Computed binding of a nanobody to an antibiotic biosynthesis monooxygenase: a mutation-by-mutation note

The target was an antibiotic biosynthesis monooxygenase from a Dehalococcoidia bacterium, and the sequence used may be only one domain of it. The binder was a nanobody, a single antibody domain that contacts its target mainly through three loops, CDR1, CDR2 and CDR3. The structures and binding effects described here were all predicted from structural models; none was measured. Whether any of these designs binds in reality is unknown.

Target sequence: MIVLIANLKVTEGKGNDVIEAFKEVVPKIRQDPGTVAYNILQAADDPDKITVYEKYENLEALQYHGQTEHFREFGRSTRDLFAGRAEITRYEEVV

Starting binder sequence: DVQLVESGGGLVQPGGSLRLSCAASESISSFILMAWYRQGPGEQRELVAVIYRSGSLSYADSVKGRFTISRDNAKNMVYLLMSNLRPEDTAVYYCNRGTREPWGQGTQVTVSS

This is the structural model for those sequences.
Amino acid sequence: MIVLIANLKVTEGKGNDVIEAFKEVVPKIRQDPGTVAYNILQAADDPDKITVYEKYENLEALQYHGQTEHFREFGRSTRDLFAGRAEITRYEEVV
Amino acid sequence: DVQLVESGGGLVQPGGSLRLSCAASESISSFILMAWYRQGPGEQRELVAVIYRSGSLSYADSVKGRFTISRDNAKNMVYLLMSNLRPEDTAVYYCNRGTREPWGQGTQVTVSS
Repeated sequence: MIVLIANLKVTEGKGNDVIEAFKEVVPKIRQDPGTVAYNILQAADDPDKITVYEKYENLEALQYHGQTEHFREFGRSTRDLFAGRAEITRYEEVV
Repeated sequence: DVQLVESGGGLVQPGGSLRLSCAASESISSFILMAWYRQGPGEQRELVAVIYRSGSLSYADSVKGRFTISRDNAKNMVYLLMSNLRPEDTAVYYCNRGTREPWGQGTQVTVSS
């Protein structure tokens, strides 16, 4: 299992717009073969603080996810909602 | 651009076996994965089995131990061997290189006594 934690660099005041964009794409992402989980987390006290929890069966499933048209389209349509590159850390699920 | 044609479906009794075939119009050896899906009456299409380019396999819990996905890169074929079939396996079965449009016509599997 491959786990990613992505801390997004959301443009100030755009957090809810980011959430609405994810609501449209996440159902398609969850249908990608080998995508085990894809959860969007918004901080209770800061709507612009958004984290994505992702789990994949293997590296090939992760590679497939990144190549889908719906994910590439999401990236293009949301470019102005972000102030920089997401901070992504890969984890191994140990327990 | 890649055409996928499903075949091998039919009517079988519970406990029976079928082998489905998926013929690709071009080389499948470069695809990250190939998968089988099924769609029962009034249901959403669901993932059944995956074969990754590395040879790793993955199955839906409902078919583990009964179904086997395989491929023949030289023939550009992907297979689904279905054993110990149950009425709930009745569906149209599709192969795909993920969830890419267009979907093929599929092949009907009907499990009934």

Residues were numbered sequentially along each chain. In the starting model, the nanobody sat on a target surface formed by a loop around P33, a second loop containing E57 and N58, and the helix that follows, with E60, A61, Q63 and Y64. From CDR1, binder I32 lay against target E60, Q63 and Y64, and binder L33 against P33 and Y64. Framework residue L47 also rested on P33. In CDR2, binder Y52 made a hydrogen bond to E57 and covered N58, E60 and A61. Binder R53 and S54 each made a backbone hydrogen bond to E60, and the S54 side chain made another. Binder S58 made a hydrogen bond to E57. In CDR3, the backbone of binder T99 made a hydrogen bond to Y64. Each mutant below was compared with the parent, the best design up to that point, and replaced it only if predicted to bind better.

Swapping in V to A at position 50 together with Y to L at position 52, both in CDR2, was predicted to leave a much weaker binder of the target. In the parent, V50 only grazed target P33, whereas Y52 bonded to E57 and covered N58, E60 and A61. Leucine is greasy but cannot make a side-chain hydrogen bond, so losing the link to E57 may have contributed. The mutant had no reliably modelled interface, and the two mutations were not separated. The parent was kept.

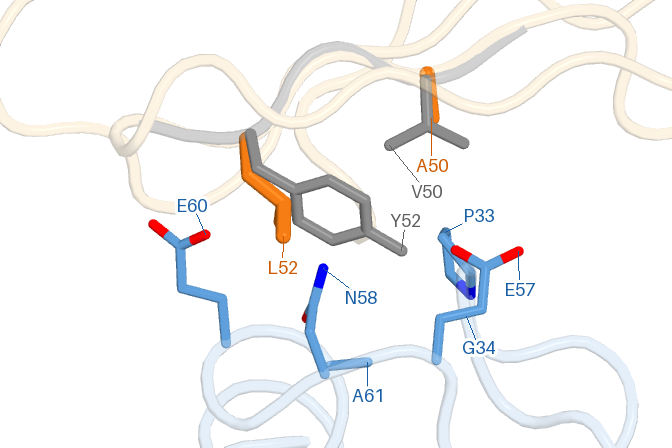
Close-up of V50A and Y52L laid onto the parent's pose, near target P33, E57, N58, E60 and A61, with the old side chains gray, the new ones orange and the target's residues blue. Only one of the repeated predictions is pictured each time, with dashes for its possible hydrogen bonds; a bond that most other predictions lack is treated as absent in the text.

In this model, L to F at position 33 in CDR1 appeared to leave the binder much worse at binding the target. The parent's L33 sat against target P33 and Y64. Phenylalanine is also hydrophobic, so loss of greasy character cannot be the cause; its larger, flat ring may simply have fitted poorly. No trustworthy contacts were predicted for F33, and the leucine stayed.

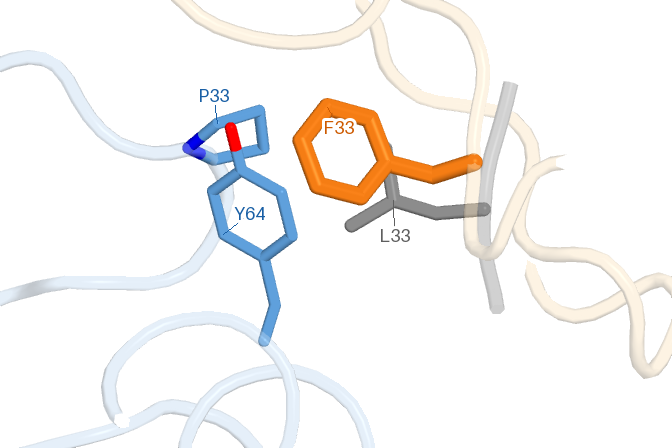
Close-up of L33F beside target P33 and Y64.

When Y to L at position 52 and S to M at position 54 were introduced into the parent, predicted binding to the target declined sharply. Both residues belong to CDR2. Y52 had supplied the hydrogen bond to target E57 and broad contact with N58, E60 and A61, while S54 had bonded to E60 through both backbone and side chain. Neither leucine nor methionine can replace a hydroxyl's hydrogen bonds, a plausible reason for the drop. The mutant's own contacts could not be modelled with confidence, nor could the loss be divided between the two positions. The parent did not change.

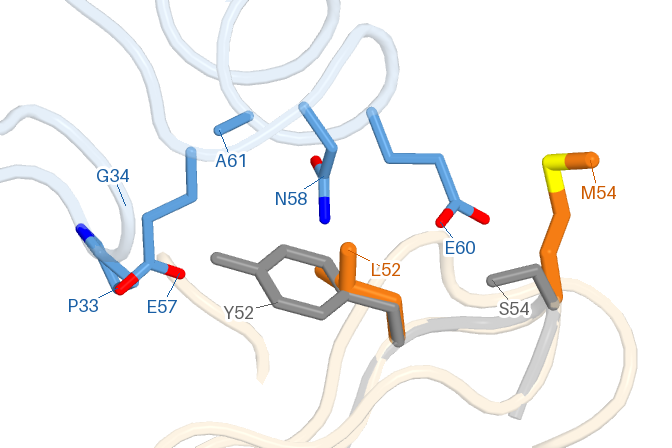
Close-up of Y52L and S54M laid onto the parent's pose, near target E57, N58, E60 and A61.

The mutant carrying Y to H at position 52 in CDR2 and R to G at position 100 in CDR3 was thought far less able to bind the target. The parent's R100 made only slight contact with target Y64, while Y52 was a central contact, bonded to E57 and lying over N58, E60 and A61. Histidine is polar and aromatic but smaller than tyrosine, and may not have covered the same surface. Because no dependable interface was predicted and both positions changed, this remained a tentative reading. Neither mutation was carried forward.

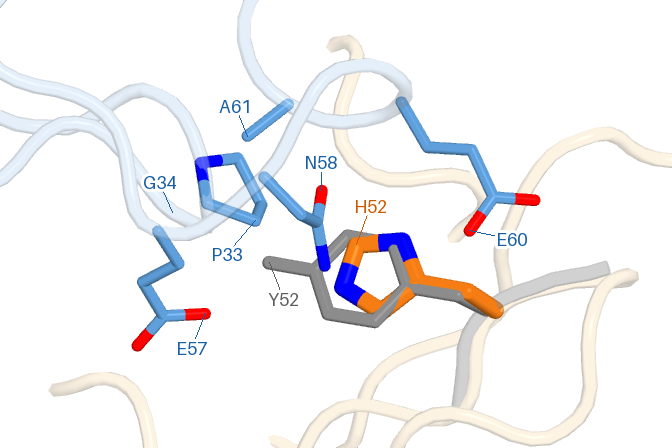
Close-up of Y52H laid onto the parent's pose, near target E57, N58, E60 and A61.

Swapping in Y to F at position 52 and R to W at position 97 was predicted to leave a weaker binder of the target, a plain loss rather than a drastic one. F52 in CDR2 still covered target N58, E60 and A61, but the hydrogen bond to E57 was gone, as expected when tyrosine loses its hydroxyl. In CDR3, W97 touched Y64 as lightly as R97 had. The backbone hydrogen bond from binder R53 to E60 also disappeared. The missing bonds may account for the decline, although the share due to each mutation was unresolved. The parent kept Y52 and R97.

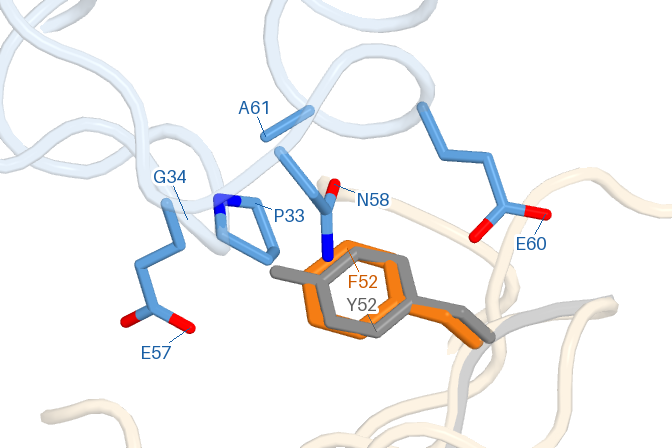
Close-up of Y52F near target E57, N58, E60 and A61.

In this model, R to K at position 53 with S to N at position 58, both in CDR2, appeared to leave the binder worse at binding the target, again by a plain margin. K53 kept the backbone hydrogen bond to target E60. The binder's new N58 kept the hydrogen bond to target E57 and lay more closely against it. Meanwhile, binder Y52 lost its contact with the target's own N58. That loss may have outweighed the extra contact at E57, but the two mutations were not tested apart. The parent stayed in place.

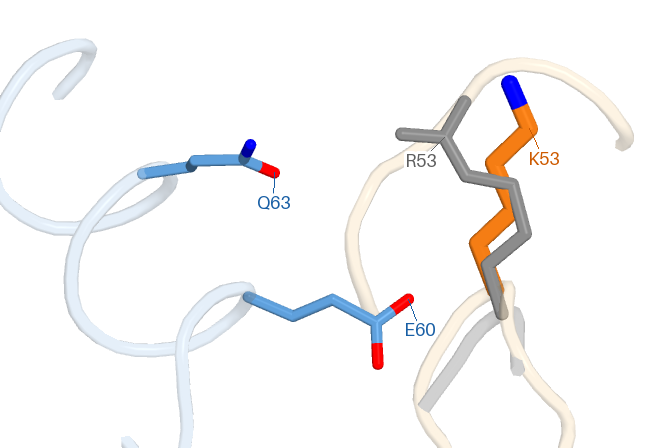
Close-up of R53K near target E60 and Q63.

When G to P at position 98 in CDR3 was introduced into the parent, predicted binding to the target declined sharply. G98 had made only faint contact with target P33 and Y64, so lost contact area is an unlikely explanation. Glycine is the most flexible residue and proline among the most rigid, so the mutation may have disturbed the shape of the loop. The mutant's interface was not modelled reliably enough to check this. Glycine was retained.

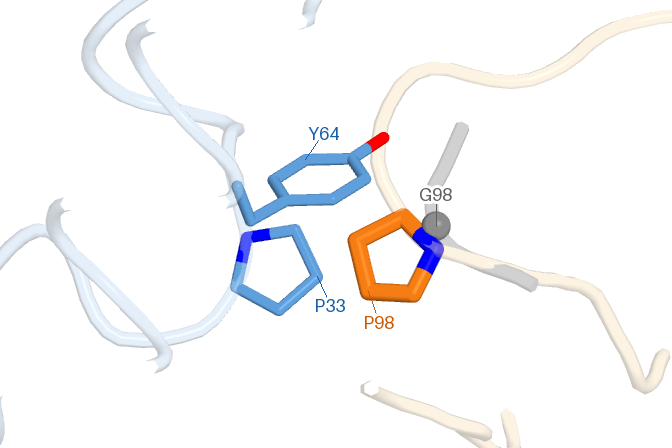
Close-up of G98P laid onto the parent's pose, beside target P33 and Y64.

The mutant with S to G at position 56 in CDR2 was thought better able to bind the target, by a plain margin. S56 had touched target N58 only slightly, and G56 made no steady contact with the target at all. The contacts therefore do not explain the gain. Glycine's small size and flexibility may have let the loop settle more easily, but that is only a possibility. This mutation was accepted, and the parent now carried G56.

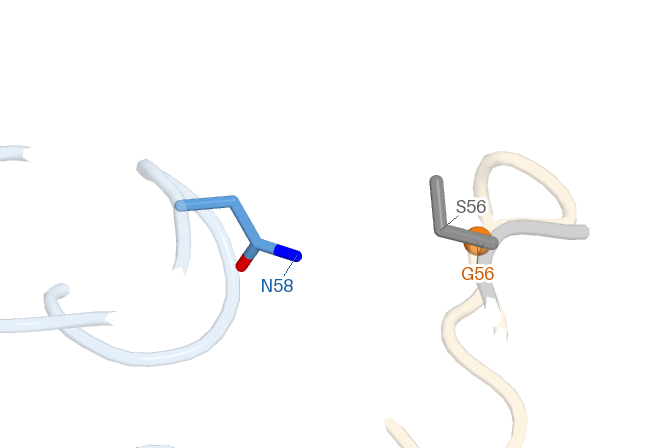
Close-up of S56G near target N58.

Swapping in R to Y at position 53 in CDR2 was predicted to leave a much weaker binder of the target. The parent's recorded contact here was a hydrogen bond from the backbone of R53 to target E60, not one from its side chain. Tyrosine could in principle make the same backbone bond, so the contacts alone do not explain so large a loss. Its bulky ring may have been awkward at this position, but no dependable placement was available to show it. R53 remained.

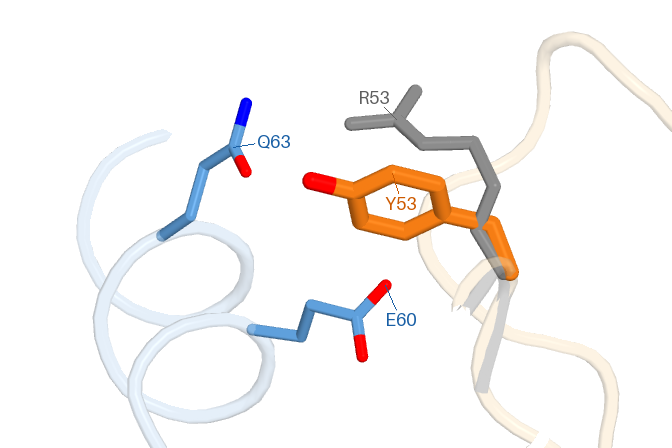
Close-up of R53Y laid onto the parent's pose, near target E60 and Q63.

In this model, I to K at position 32 in CDR1 appeared to leave the binder much worse at binding the target. I32 had rested against target E60, Q63 and Y64, offering a compact hydrophobic side chain. Lysine is long and positively charged, and although E60 is negatively charged, any attraction was evidently not enough in the prediction. The cost of placing a charge where a greasy residue had been buried against the target is a likely reason. K32 had no confidently predicted contacts, and the parent was unchanged.

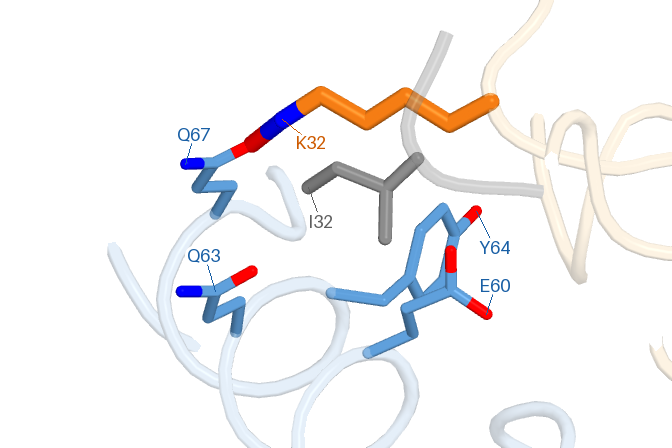
Close-up of I32K near target E60, Q63, Y64 and Q67.

When L to I at position 33 and T to L at position 99 were introduced into the parent, predicted binding to the target declined sharply. In CDR1, L33 had contacted target P33 and Y64; in CDR3, the backbone of T99 had bonded to Y64. Isoleucine is as hydrophobic as leucine but branches differently, so shape may have mattered at position 33. Leucine at 99 also replaced a polar side chain with a greasy one. With no reliable interface for the pair, the damage could not be assigned to either mutation. Both were discarded.

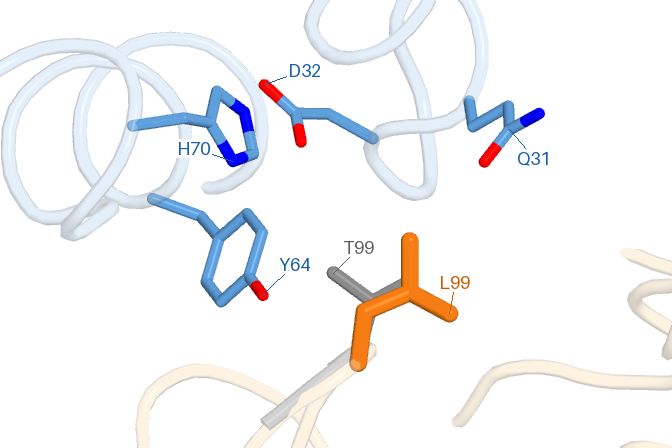
Close-up of T99L near target Q31, D32, Y64 and H70.

The mutant combining L to F at position 33 with Y to Q at position 52 was thought far less able to bind the target. L33 in CDR1 had lain against target P33 and Y64, and Y52 in CDR2 had joined a hydrogen bond to E57 with contact across N58, E60 and A61. Glutamine can form hydrogen bonds but has no aromatic ring, so it may have covered that surface poorly. L33F had already been predicted to be very harmful alone, so this result says little about glutamine by itself. The parent was kept.

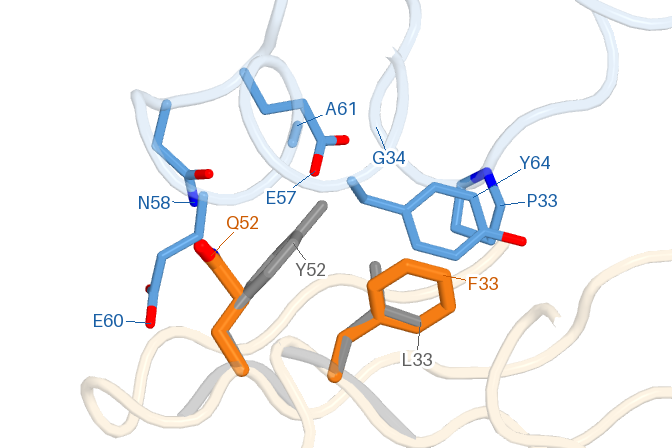
Close-up of L33F and Y52Q laid onto the parent's pose, near target P33, E57, N58, E60, A61 and Y64.

Swapping in R to P at position 53 in CDR2 was predicted to leave a much weaker binder of the target. The parent's R53 reached target E60 with a backbone hydrogen bond. Proline restricts the backbone, which may have upset this part of the loop and the bond it made. The new contacts could not be placed with confidence, so the loss of that bond was not shown directly. Arginine stayed at 53.

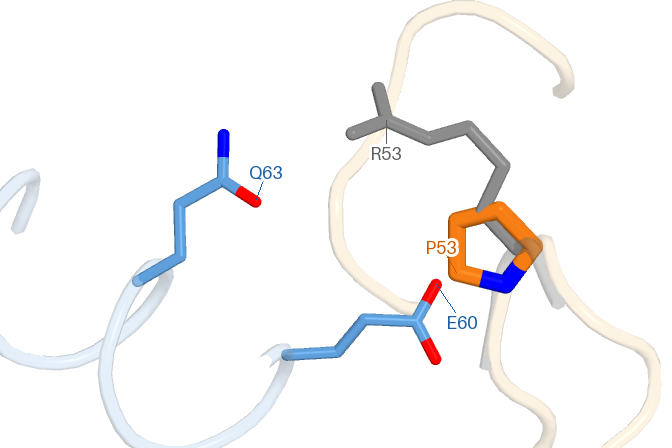
Close-up of R53P laid onto the parent's pose, near target E60 and Q63.

In this model, Y to A at position 52 in CDR2 appeared to leave the binder much worse at binding the target. This mutation was made alone, so the predicted loss belongs to position 52. Alanine retains neither the aromatic ring that covered target N58, E60 and A61 nor the hydroxyl needed for a side-chain hydrogen bond to E57. Removing both is a reasonable explanation, even though the mutant lacked a trustworthy interface model. Y52 was retained.

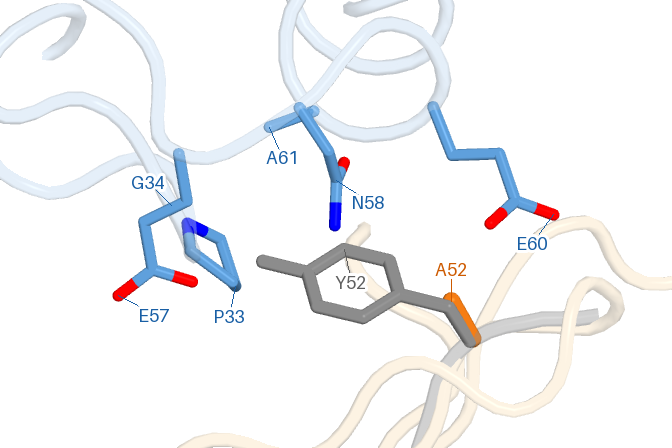
Close-up of Y52A laid onto the parent's pose, near target E57, N58, E60 and A61.

When I to Y at position 32 and G to L at position 98 were introduced into the parent, predicted binding to the target declined sharply. I32 in CDR1 had contacted target E60, Q63 and Y64, while G98 in CDR3 had lightly touched P33 and Y64. Both replacements are larger, and crowding is a possible reason. The model gave no firm contacts for either new residue and could not show which did more harm. The parent went forward unaltered.

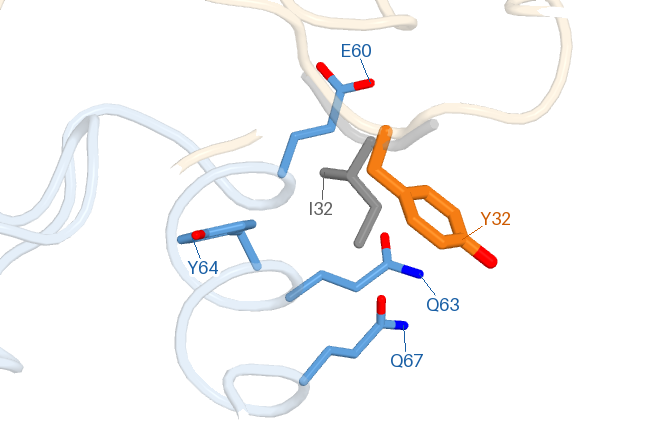
Close-up of I32Y laid onto the parent's pose, near target E60, Q63, Y64 and Q67.

The mutant with Y to N at position 52 and S to T at position 58, both in CDR2, was thought far less able to bind the target. In the parent, both Y52 and S58 made hydrogen bonds to target E57, and Y52 also covered N58, E60 and A61. Asparagine is polar but small and not aromatic, so much of that coverage was probably lost. Threonine keeps serine's hydroxyl and adds bulk; its separate effect was unknown. No reliable interface emerged, and neither mutation was kept.

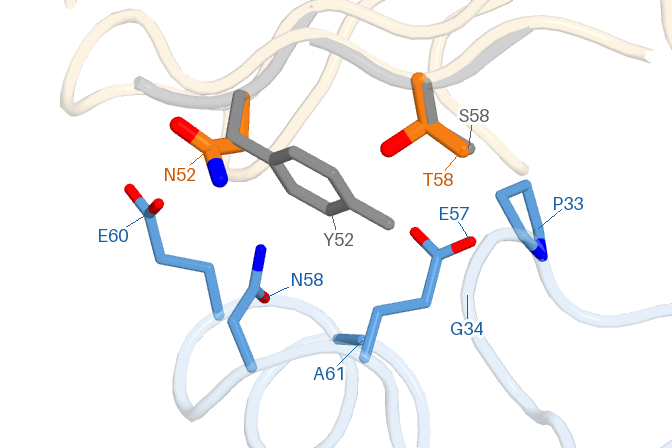
Close-up of Y52N and S58T laid onto the parent's pose, near target E57, N58, E60 and A61.

Swapping in T to N at position 99 and R to D at position 100, neighbors in CDR3, was predicted to leave a stronger binder of the target, by a plain margin. T99 had offered only its backbone hydrogen bond to target Y64. N99 kept that bond, while its side chain added hydrogen bonds to the backbone of Q31 and to D32 and Y64, and lay against D32 and P33. R100 had no steady contact in the parent; D100 lightly touched Y64 and E69. The new polar contacts at 99 probably helped, but the mutations were not separated, so D100 may have contributed or not. Both entered the parent, alongside G56.

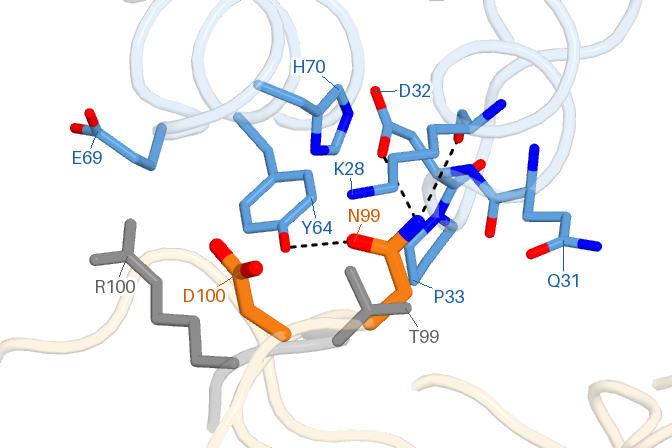
Close-up of T99N and R100D near target Q31, D32, P33, Y64 and E69.

In this model, I to S at position 32 with L to I at position 33, both in CDR1, appeared to leave the binder much worse at binding the target. In the current parent, I32 reached target Q67 as well as E60, Q63 and Y64, and L33 lay against P33 and Y64. Serine is small and polar, so it probably gave up much of isoleucine's hydrophobic contact. The mutant's interface was not confidently modelled, and the effect of I33 could not be isolated. The parent held its place.

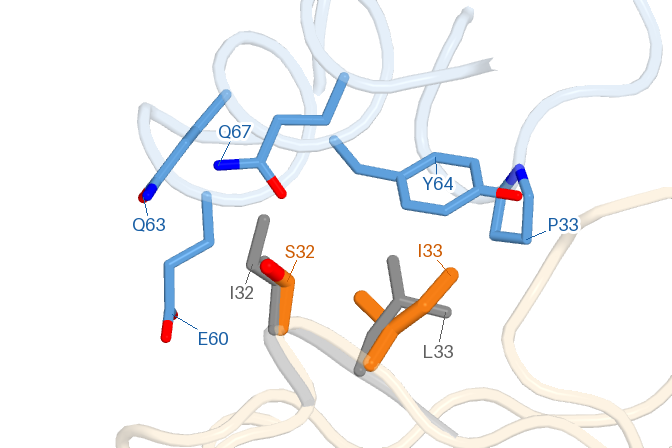
Close-up of I32S and L33I laid onto the parent's pose, near target P33, E60, Q63, Y64 and Q67.

When I to Y at position 32 in CDR1 and Y to S at position 52 in CDR2 were introduced into the parent, predicted binding to the target declined sharply. I32 had contacted target E60, Q63, Y64 and Q67; Y52 had bonded to E57 and covered N58, E60 and A61. Serine retains a hydroxyl but lacks tyrosine's ring and reach, which may explain part of the loss. Without dependable contacts for the mutant, the contribution of Y32 remained unclear. Neither mutation was adopted.

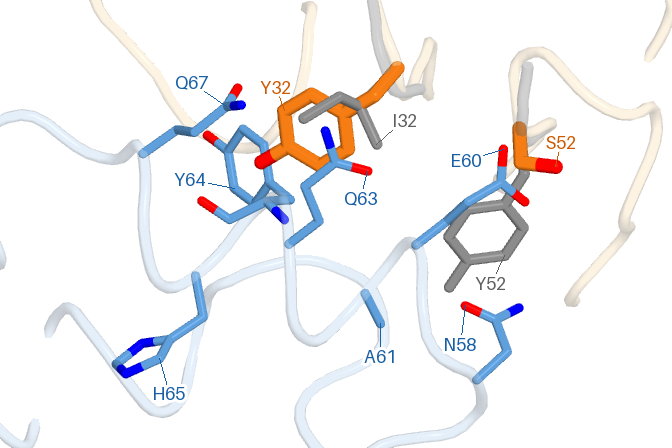
Close-up of I32Y and Y52S laid onto the parent's pose, near target N58, E60, A61, Q63, Y64 and Q67.

The best design overall was therefore the starting nanobody with S56G, T99N and R100D. It was predicted to bind far better than the starting design, with moderate confidence in its modelled interface. The original CDR1 and CDR2 contacts remained, V50 now rested more firmly on target P33, and N99 added its group of contacts around Q31, D32, P33 and Y64.

Final binder sequence: DVQLVESGGGLVQPGGSLRLSCAASESISSFILMAWYRQGPGEQRELVAVIYRSGGLSYADSVKGRFTISRDNAKNMVYLLMSNLRPEDTAVYYCNRGNDEPWGQGTQVTVSS

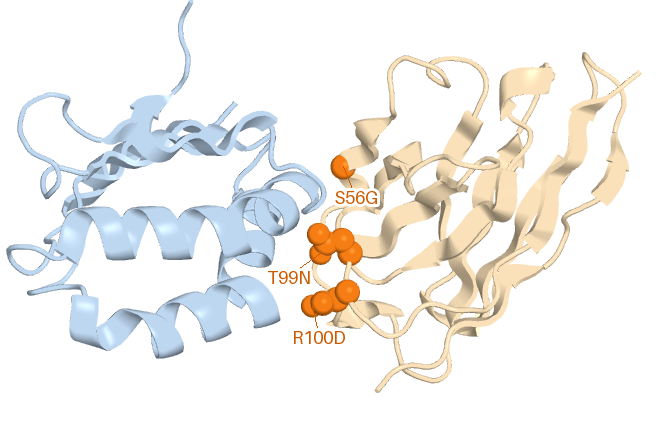
The whole final complex, with the target in pale blue, the binder in pale orange and the side chains that differ from the start shown as orange spheres.

For this target, the predictions favor a binder that keeps tyrosine at position 52, where an aromatic ring covers N58, E60 and A61 and a hydroxyl can bond to E57. Every replacement tried there came with a predicted loss, but only alanine was tested alone. Phenylalanine, which kept the ring, came with the mildest loss, though R97W accompanied it.

They also favor compact hydrophobic residues in CDR1: isoleucine at 32, against E60, Q63, Y64 and Q67, and leucine at 33, against P33 and Y64. Lysine at 32 and phenylalanine at 33 were each predicted to be very harmful alone; the other changes there were tested only in combinations. At 53, arginine is best kept and tyrosine or proline avoided, although the recorded bond to E60 comes from the backbone. Serines at 54 and 58 supply hydrogen bonds to E60 and E57, and no tested combination that changed either was favored.

In CDR3, glycine at 98 is favored over proline, while leucine there was tried only with I32Y. Asparagine at 99 is attractive for its polar contacts with Q31, D32 and Y64, with the caution that its benefit was never separated from that of aspartate at 100. Glycine at 56 is favored too, for reasons the contacts do not reveal. Overall, the predictions favor preserving the hydrophobic CDR1 contacts and the tyrosine-centered CDR2 contacts, while adding well-placed polar groups at the edge facing Q31 and D32.